Student: The target is fibrillarin, a eukaryotic rRNA 2'-O-methyltransferase, with this sequence: MPPGSKVLYLGAASGTTVSHVSDIVGPEGLVYAVEFSHRPGRELINVAKKRTNIIPIIEDARHPHKYRMLIGMVDTIFADVAQPDQGRIVALNAQHFLKNGGHFVISIKASCIDSTAQPEAVFAAEVKKMQADKLKPQEQITLEPYERDHAVVVGVYRPLPKST

The starting minibinder is: GRSIEERLDDAEEIYEEAEENGDDRSALYKVFILTQLLLRRVEDGDDDDDDEEIAERINKLLYRVLKRIFRNQ

Here is the predicted structure of the unmutated complex.
Amino acid sequence: MPPGSKVLYLGAASGTTVSHVSDIVGPEGLVYAVEFSHRPGRELINVAKKRTNIIPIIEDARHPHKYRMLIGMVDTIFADVAQPDQGRIVALNAQHFLKNGGHFVISIKASCIDSTAQPEAVFAAEVKKMQADKLKPQEQITLEPYERDHAVVVGVYRPLPKST
Amino acid sequence: GRSIEERLDDAEEIYEEAEENGDDRSALYKVFILTQLLLRRVEDGDDDDDDEEIAERINKLLYRVLKRIFRNQ
Repeated sequence: MPPGSKVLYLGAASGTTVSHVSDIVGPEGLVYAVEFSHRPGRELINVAKKRTNIIPIIEDARHPHKYRMLIGMVDTIFADVAQPDQGRIVALNAQHFLKNGGHFVISIKASCIDSTAQPEAVFAAEVKKMQADKLKPQEQITLEPYERDHAVVVGVYRPLPKST
Repeated sequence: GRSIEERLDDAEEIYEEAEENGDDRSALYKVFILTQLLLRRVEDGDDDDDDEEIAERINKLLYRVLKRIFRNQ
């Protein structure tokens, strides 16, 4: 991802990670940072005051129509949303904002989705739901042996069907 | 349990190995998430001692790994 990239970051929290993304994409890039919670959202806004390439959006990522007027097309979606329906949330946002062939990076916490199932089963079910929502997962990276409750799914958004 | 610093040492080691071996994407994303988890623990915990030094190491690693992830996309 070269300098000048545009990123949509879902679940921006207080903006620490967003600030690093902002520095990496540089003044020709943009980071649209979505956070629903008011307290971390205030901290995110403070981060954005010091970095003109961060656009803070204090809204619910489940309702992208509410902020679609603020965002152009993006190259990448990062998602770290602590919601059981995160896969659907990412797919909805990708439909509105992610360019064809754009990438997504989704952080998954298994116990946030289903604390009664084995983490591996939760991750597999989430990947299957993403595929049903037109996302194309390419890699699933677990944190073993360090930790079992988290994984990241990386892939591409390809809304156009492939020729047979 | 392992301390934040011990886990940070692990993440840094994984990063250095990934850098030496041509930016293994799996390793880079592993470092990214491990580092974010550590950052949350430092931001949520008591910061009386050398936590600011640990936080600086975490932030440096997070920036480095994100930069390489973006370069390889």

Tutor: All structures here are computer models, and every binding outcome is a prediction drawn from them, not a measurement.

Student: The first candidate combines E43Q, L66M and K67L. Binder Glu43 hydrogen-bonds to target Thr16, while in helix 3 Leu66 touches target Val21 and Phe78, and Lys67 touches target Ile24. How does it fare?

Tutor: It scores far below the start, which remains the current lead. Gln43 and Leu67 keep their partners, but Met66 shifts to target Thr17, and packing on target Tyr146 thins. Losing leucine's hydrophobic fit may matter, though no replacement is isolated.

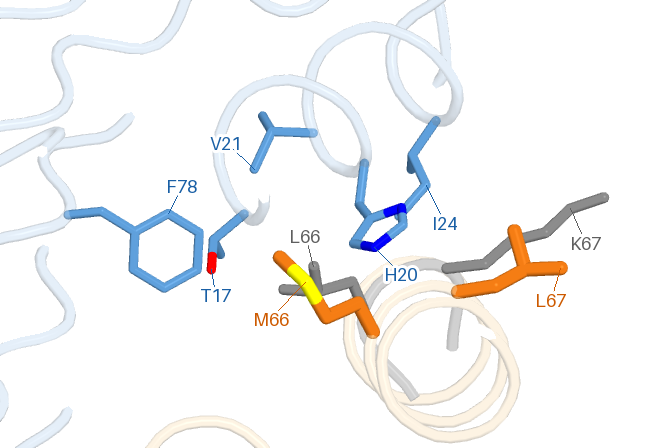
L66M and K67L near target Thr17, Val21, Ile24 and Phe78, with old side chains gray, new ones orange and target residues blue. The close-ups each come from a single predicted structure, whose polar contacts are dashed; the description keeps to bonds found in a majority of the models.

Student: What about K30D, L39A and L66Q? In helix 2, binder Lys30 lies against target Ile141, Leu143 and Tyr146 and bonds to the Glu144 backbone. Binder Leu39 touches target Thr16, and Leu66 target Val21 and Phe78.

Tutor: The set is predicted to be very harmful, and no reliable binding arrangement emerges. Each replacement removes nonpolar surface, a plausible shared cause.

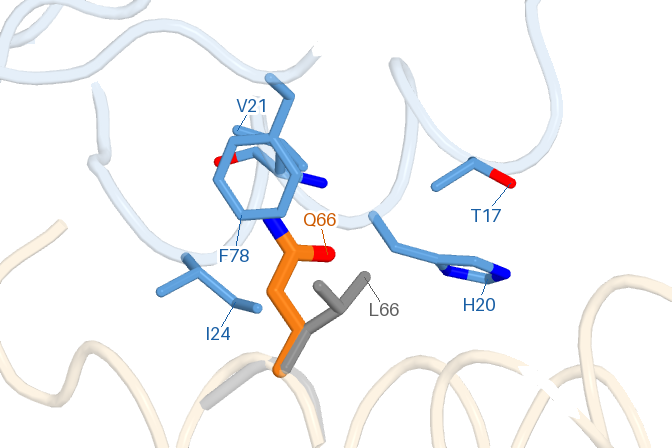
L66Q laid onto the earlier design's pose, near target Val21, Ile24 and Phe78.

Student: And R25L, S26N and F70Y? Binder Arg25 forms a salt bridge with target Glu139, Ser26 grazes target Ile141, and Phe70 nestles among target Met1, Val7, Val21, Ile24, Val25 and Phe78.

Tutor: This scores below the current lead. Asn26 packs against Ile141, but the salt bridge disappears and Tyr70 loses the valines. Both lost charge pairing and a hydroxyl in a greasy pocket could contribute.

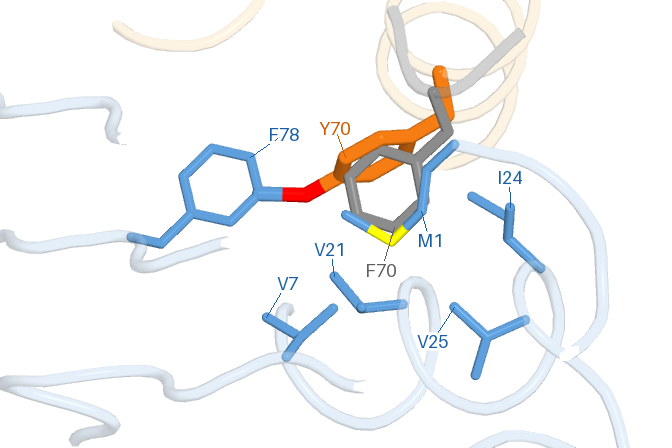
F70Y among target Met1, Val7, Val21, Ile24, Val25 and Phe78.

Student: Take I33V, L62Y and L66M. Binder Ile33 contacts target Leu143 and Val152, Leu62 contacts target Thr17 and His20, and Leu66 target Val21 and Phe78.

Tutor: They score far below the current lead, with no dependable placement on the target. Bulky tyrosine may crowd the interface, and Leu66 is again replaced, but the effects cannot be separated.

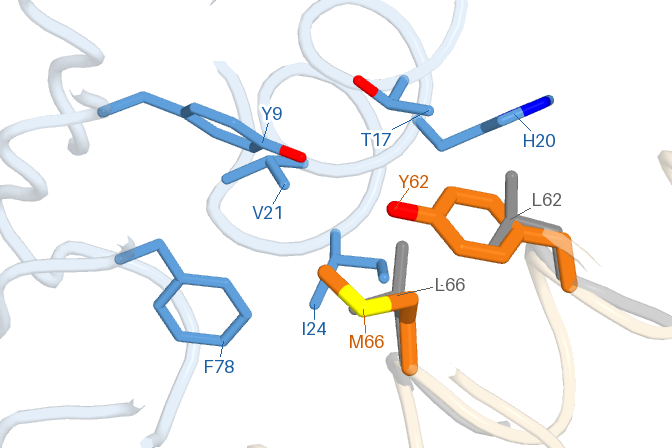
L66M and L62Y near target Thr17, His20, Val21 and Phe78.

Student: What does E43R do alone, given binder Glu43's hydrogen bond to target Thr16?

Tutor: It is predicted to be harmful. Arg43 bonds to both target Ser14 and Thr16, while binder Lys30 leaves target Tyr146. The contacts don't clearly explain the decline, though the reversed charge might be unwelcome.

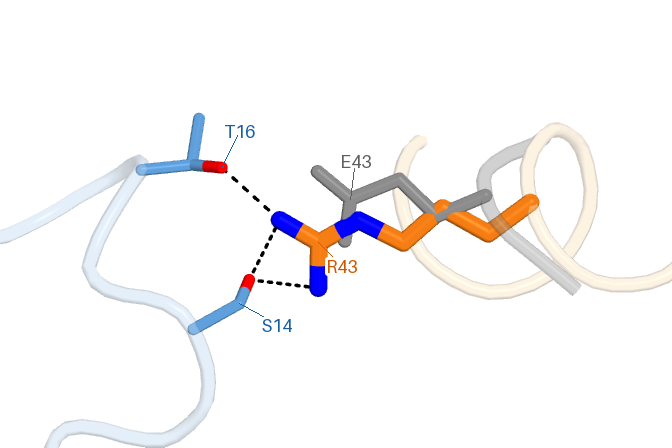
E43R beside target Ser14 and Thr16.

Student: Consider G1S, S26R and R71A. Binder Gly1 has no stable partner, Ser26 grazes target Ile141, and Arg71 only brushes target Met1.

Tutor: The candidate scores above the start and becomes the current lead, carrying all three forward. Arg26 forms a salt bridge with target Glu139, bonds to the Gln140 backbone and rests on Ile141. Ser1 and Ala71 add no contacts, so arginine's reach and charge are the likeliest explanation, though not tested alone.

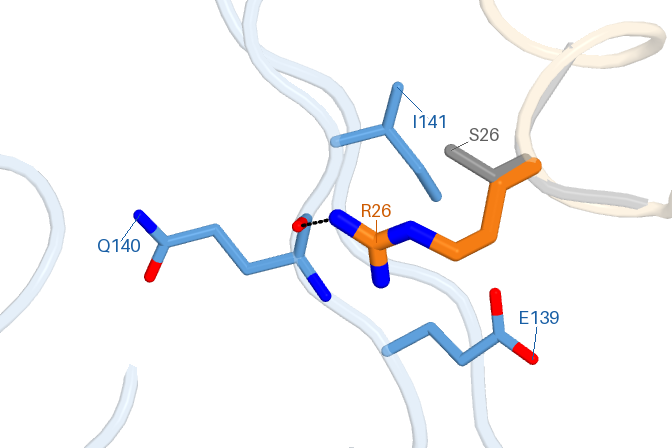
S26R beside target Glu139, Gln140 and Ile141.

Student: How about I33G? Binder Ile33, in helix 2, packs against target Leu143 and Val152.

Tutor: That is predicted to be helpful, and the current lead now includes it. Gly33 hardly reaches either residue, but binder Tyr29 gains target Val152 and binder Phe32 gains target Val105. Glycine usually destabilizes helices, yet here removing the side chain may let neighboring rings settle closer.

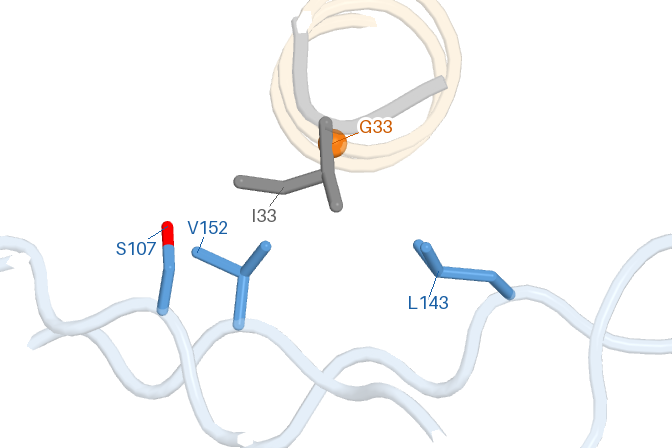
I33G facing target Ser107, Leu143 and Val152.

Student: And Q73L? Binder Gln73, the C-terminal residue, hydrogen-bonds to target Thr76 and touches His103.

Tutor: It is predicted to be harmless, without displacing the current lead. Leu73 keeps His103 but loses the bond, and binder Tyr29 loses some packing. A bond at a flexible chain end is probably worth little.

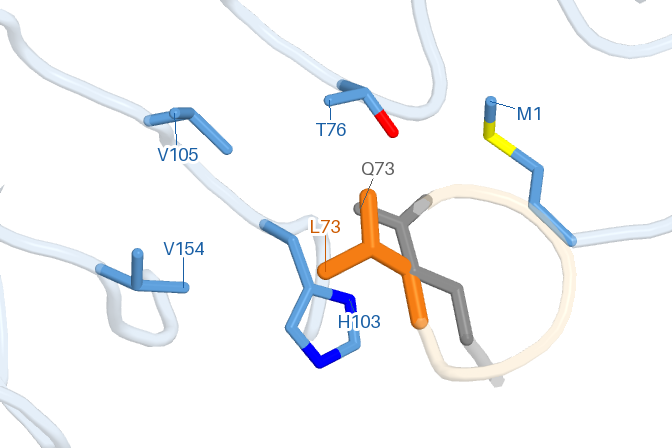
Q73L near target Thr76 and His103.

Student: What of Y29S, K30L and F70M? Binder Tyr29 covers target Val105, Ile141, Val152 and Val154. Binder Lys30 touches target Ile141 and Leu143 and bonds to the Glu144 backbone, and Phe70 meets target Pro2, Val7, Val21, Ile24 and Phe78.

Tutor: Together they score far below the current lead, and the model finds no convincing complex. Serine cannot cover a broad hydrophobic patch, and leucine's side chain cannot hydrogen-bond, but individual blame is uncertain.

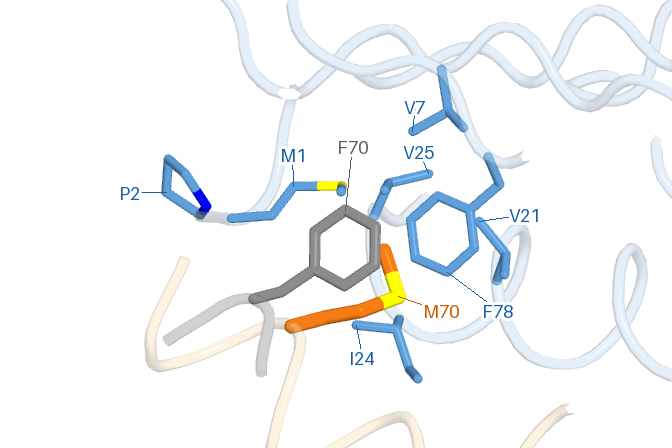
F70M among target Pro2, Val7, Val21, Ile24 and Phe78.

Student: What happens with L66N alone? In the current lead, binder Leu66 rests on target Phe78.

Tutor: The prediction is that it is very harmful. Asn66 only skims target Thr17, Ile24 and Phe78, and binder Gln36 trades target Thr17 for Ser107. A short polar amide probably suits this hydrophobic spot poorly. Since the methionine and glutamine candidates also fell, leucine's shape may matter too.

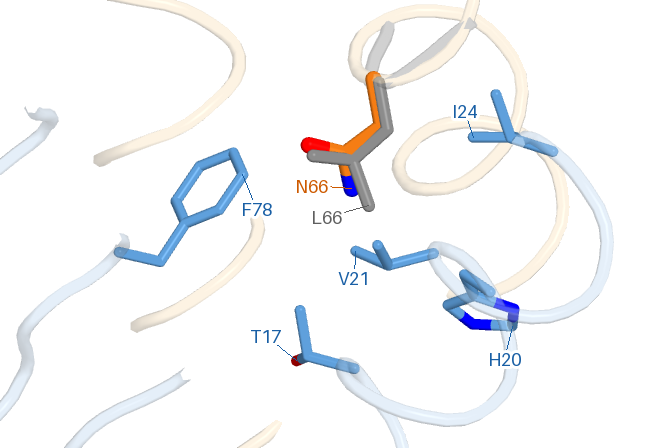
L66N near target Thr17, Ile24 and Phe78.

Student: And F70S, where the binder's ring sits among target Pro2, Val7, Val21, Ile24 and Phe78?

Tutor: It scores far below the current lead. Ser70 reaches only target Met1, bonding to its backbone, and binder Tyr29 and Phe32 lose some packing. A hydrogen bond apparently cannot compensate for an emptied hydrophobic pocket.

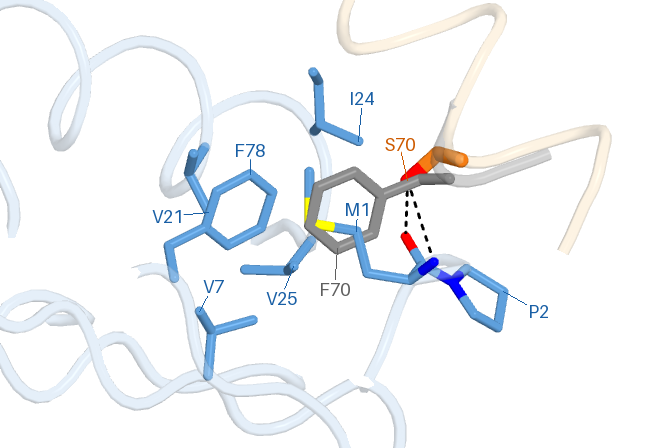
F70S near target Met1, Val7, Val21, Ile24 and Phe78.

Student: Consider F32Y, Y63H and Q73L. Binder Phe32 touches target Phe78 and Val105, Tyr63 touches target His20 and Ile24, and Gln73 meets target Thr76 and His103.

Tutor: The candidate scores about level with the current lead, which stays. Tyr32 keeps only Phe78, His63 keeps both partners and bonds to His20, and Leu73 trades Thr76 for target Met1. Similar rings seem acceptable at 32 and 63, although gains and losses could be cancelling.

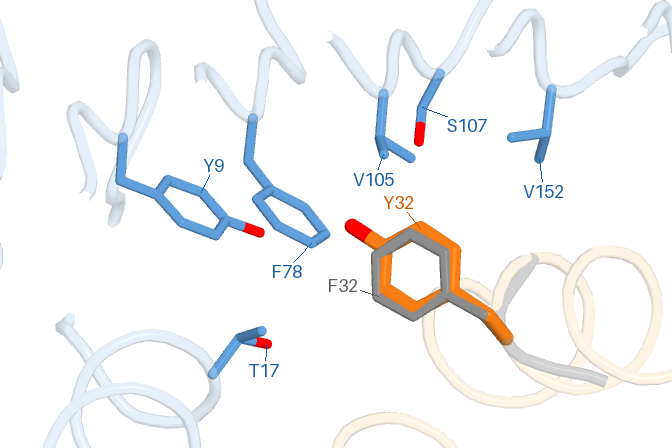
F32Y near target Tyr9, Phe78 and Val105.

Student: What about R7Y, R26N and Y29F? Binder Arg7, in helix 1, brushes target Tyr146. Arg26 engages target Glu139, Gln140 and Ile141, and Tyr29 covers target Val105, Ile141, Val152 and Val154.

Tutor: These are predicted to be harmful. Tyr7 packs on Tyr146 and bonds to its backbone, but Asn26 retains only Ile141 and Phe29 loses Val152. Short, neutral asparagine cannot form arginine's salt bridge, which may explain part of the drop.

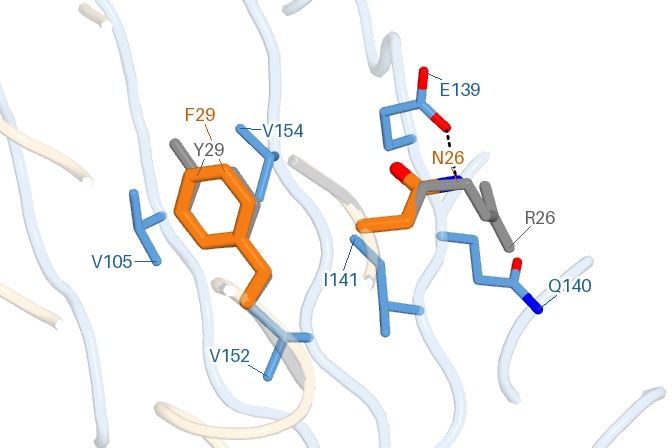
Y29F and R26N near target Glu139, Gln140, Ile141 and Val152.

Student: And E19V, E56R and N59Q? Binder Glu19 and Glu56 have no lasting target contact, while Asn59, in helix 3, touches and hydrogen-bonds to target His20.

Tutor: They are predicted to be harmless, and the current lead stands. Val19 and Arg56 remain unengaged, while Gln59 keeps the bond and reaches target Thr16. Preserving the amide probably preserves what matters.

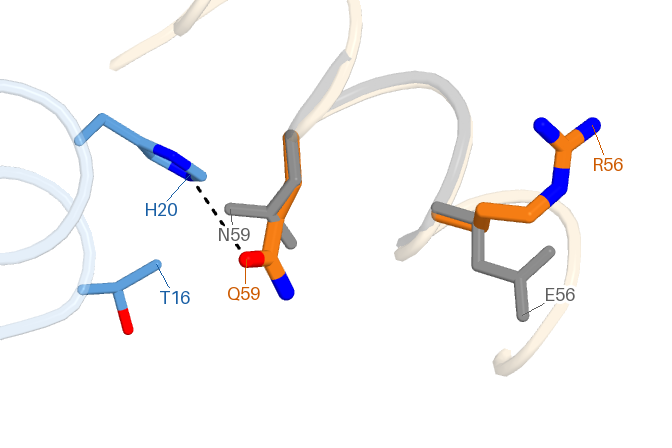
N59Q and E56R with target Thr16 and His20.

Student: What if N59Q comes alone, replacing that binder partner of target His20?

Tutor: It scores about the same as the current lead and is not kept. Gln59 holds His20 and adds Thr16, so either amide length seems to serve.

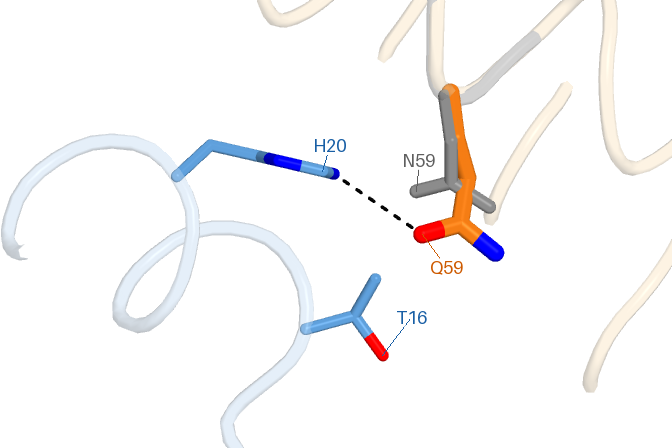
N59Q beside target Thr16 and His20.

Student: How does R40K fare? Binder Arg40, in helix 2, forms a salt bridge with target Asp80.

Tutor: It is predicted to be harmless, so the current lead is unchanged. Lys40 makes the same bridge, suggesting that positive charge matters more than arginine's particular shape.

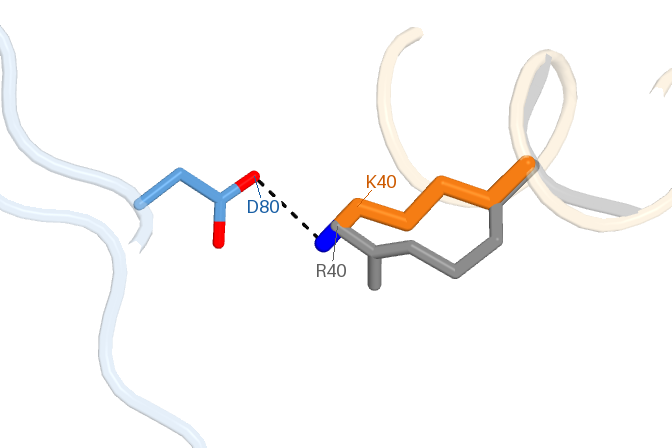
R40K facing target Asp80.

Student: Take Y15F, F70M and Q73L. Binder Tyr15 has no steady partner, Phe70 fills the pocket around target Val21, Ile24 and Phe78, and Gln73 meets target Thr76 and His103.

Tutor: This scores on a par with the current lead and is not adopted. Phe15 stays unengaged, Leu73 keeps His103, and Met70 packs against target Met1, Val21, Ile24 and Phe78. A large, flexible hydrophobe can apparently substitute here, so the earlier failure involving F70M more likely came from Y29S or K30L.

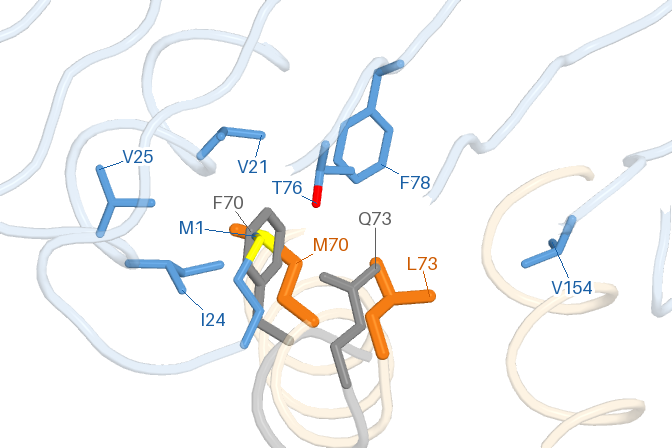
F70M and Q73L near target Met1, Val21, Ile24, Thr76 and Phe78.

Student: What about Q36T, L37K and A71W? Binder Gln36 hydrogen-bonds to target Tyr9 and Thr17, Leu37 lies against target Glu147 and His150, and Ala71 brushes target Met1.

Tutor: That scores below the current lead. Thr36 loses both bonds, Lys37 keeps its partners and bonds to His150, and Trp71 barely reaches the target. Threonine may be too short, though its effect isn't isolated.

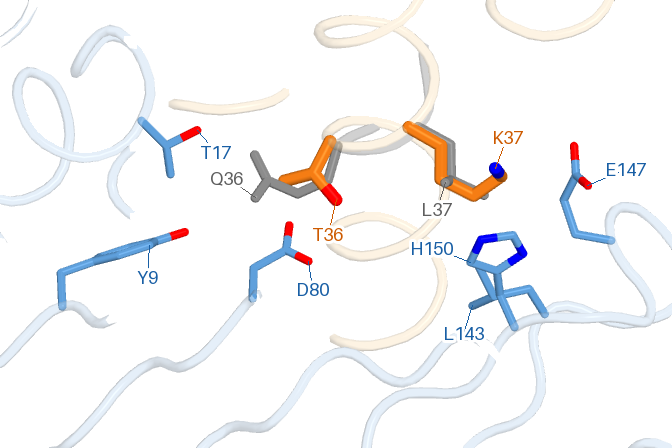
L37K and Q36T near target Tyr9, Thr17, Glu147 and His150.

Student: Which design is best overall?

Tutor: The one carrying G1S, S26R, I33G and R71A. It scores far above the start, with a confidently modeled interface: SRSIEERLDDAEEIYEEAEENGDDRRALYKVFGLTQLLLRRVEDGDDDDDDEEIAERINKLLYRVLKRIFANQ

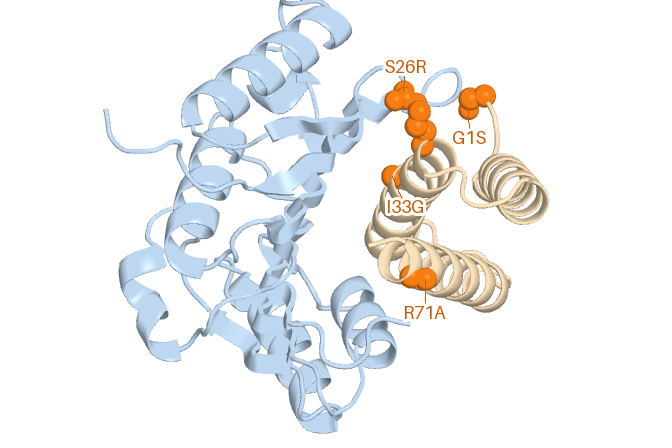
The final complex, with the target pale blue, the binder pale orange and side chains that differ from the start as orange spheres.

Student: So what does this target want from a binder?

Tutor: The predictions favor a hydrophobic center supplied by helices 2 and 3. The clearest needs are binder Leu66 against target Phe78, and a large nonpolar residue at 70, phenylalanine or possibly methionine, by target Val21 and Ile24. They also favor glycine over isoleucine at 33, beside rings at 29 and 32 that cover the target's strands. Binder Lys30 and Leu62 look worth retaining, though they only changed alongside other residues.

Around that center, the models favor binder Arg26 toward target Glu139, a positive charge at 40 toward target Asp80, Gln36 toward target Tyr9 and Thr17, Glu43 toward target Thr16, and an amide at 59 toward target His20. Position 73 appears tolerant. Avoid small polar residues at 66 and 70, arginine at 43, and trading hydrophobic packing for an extra hydrogen bond.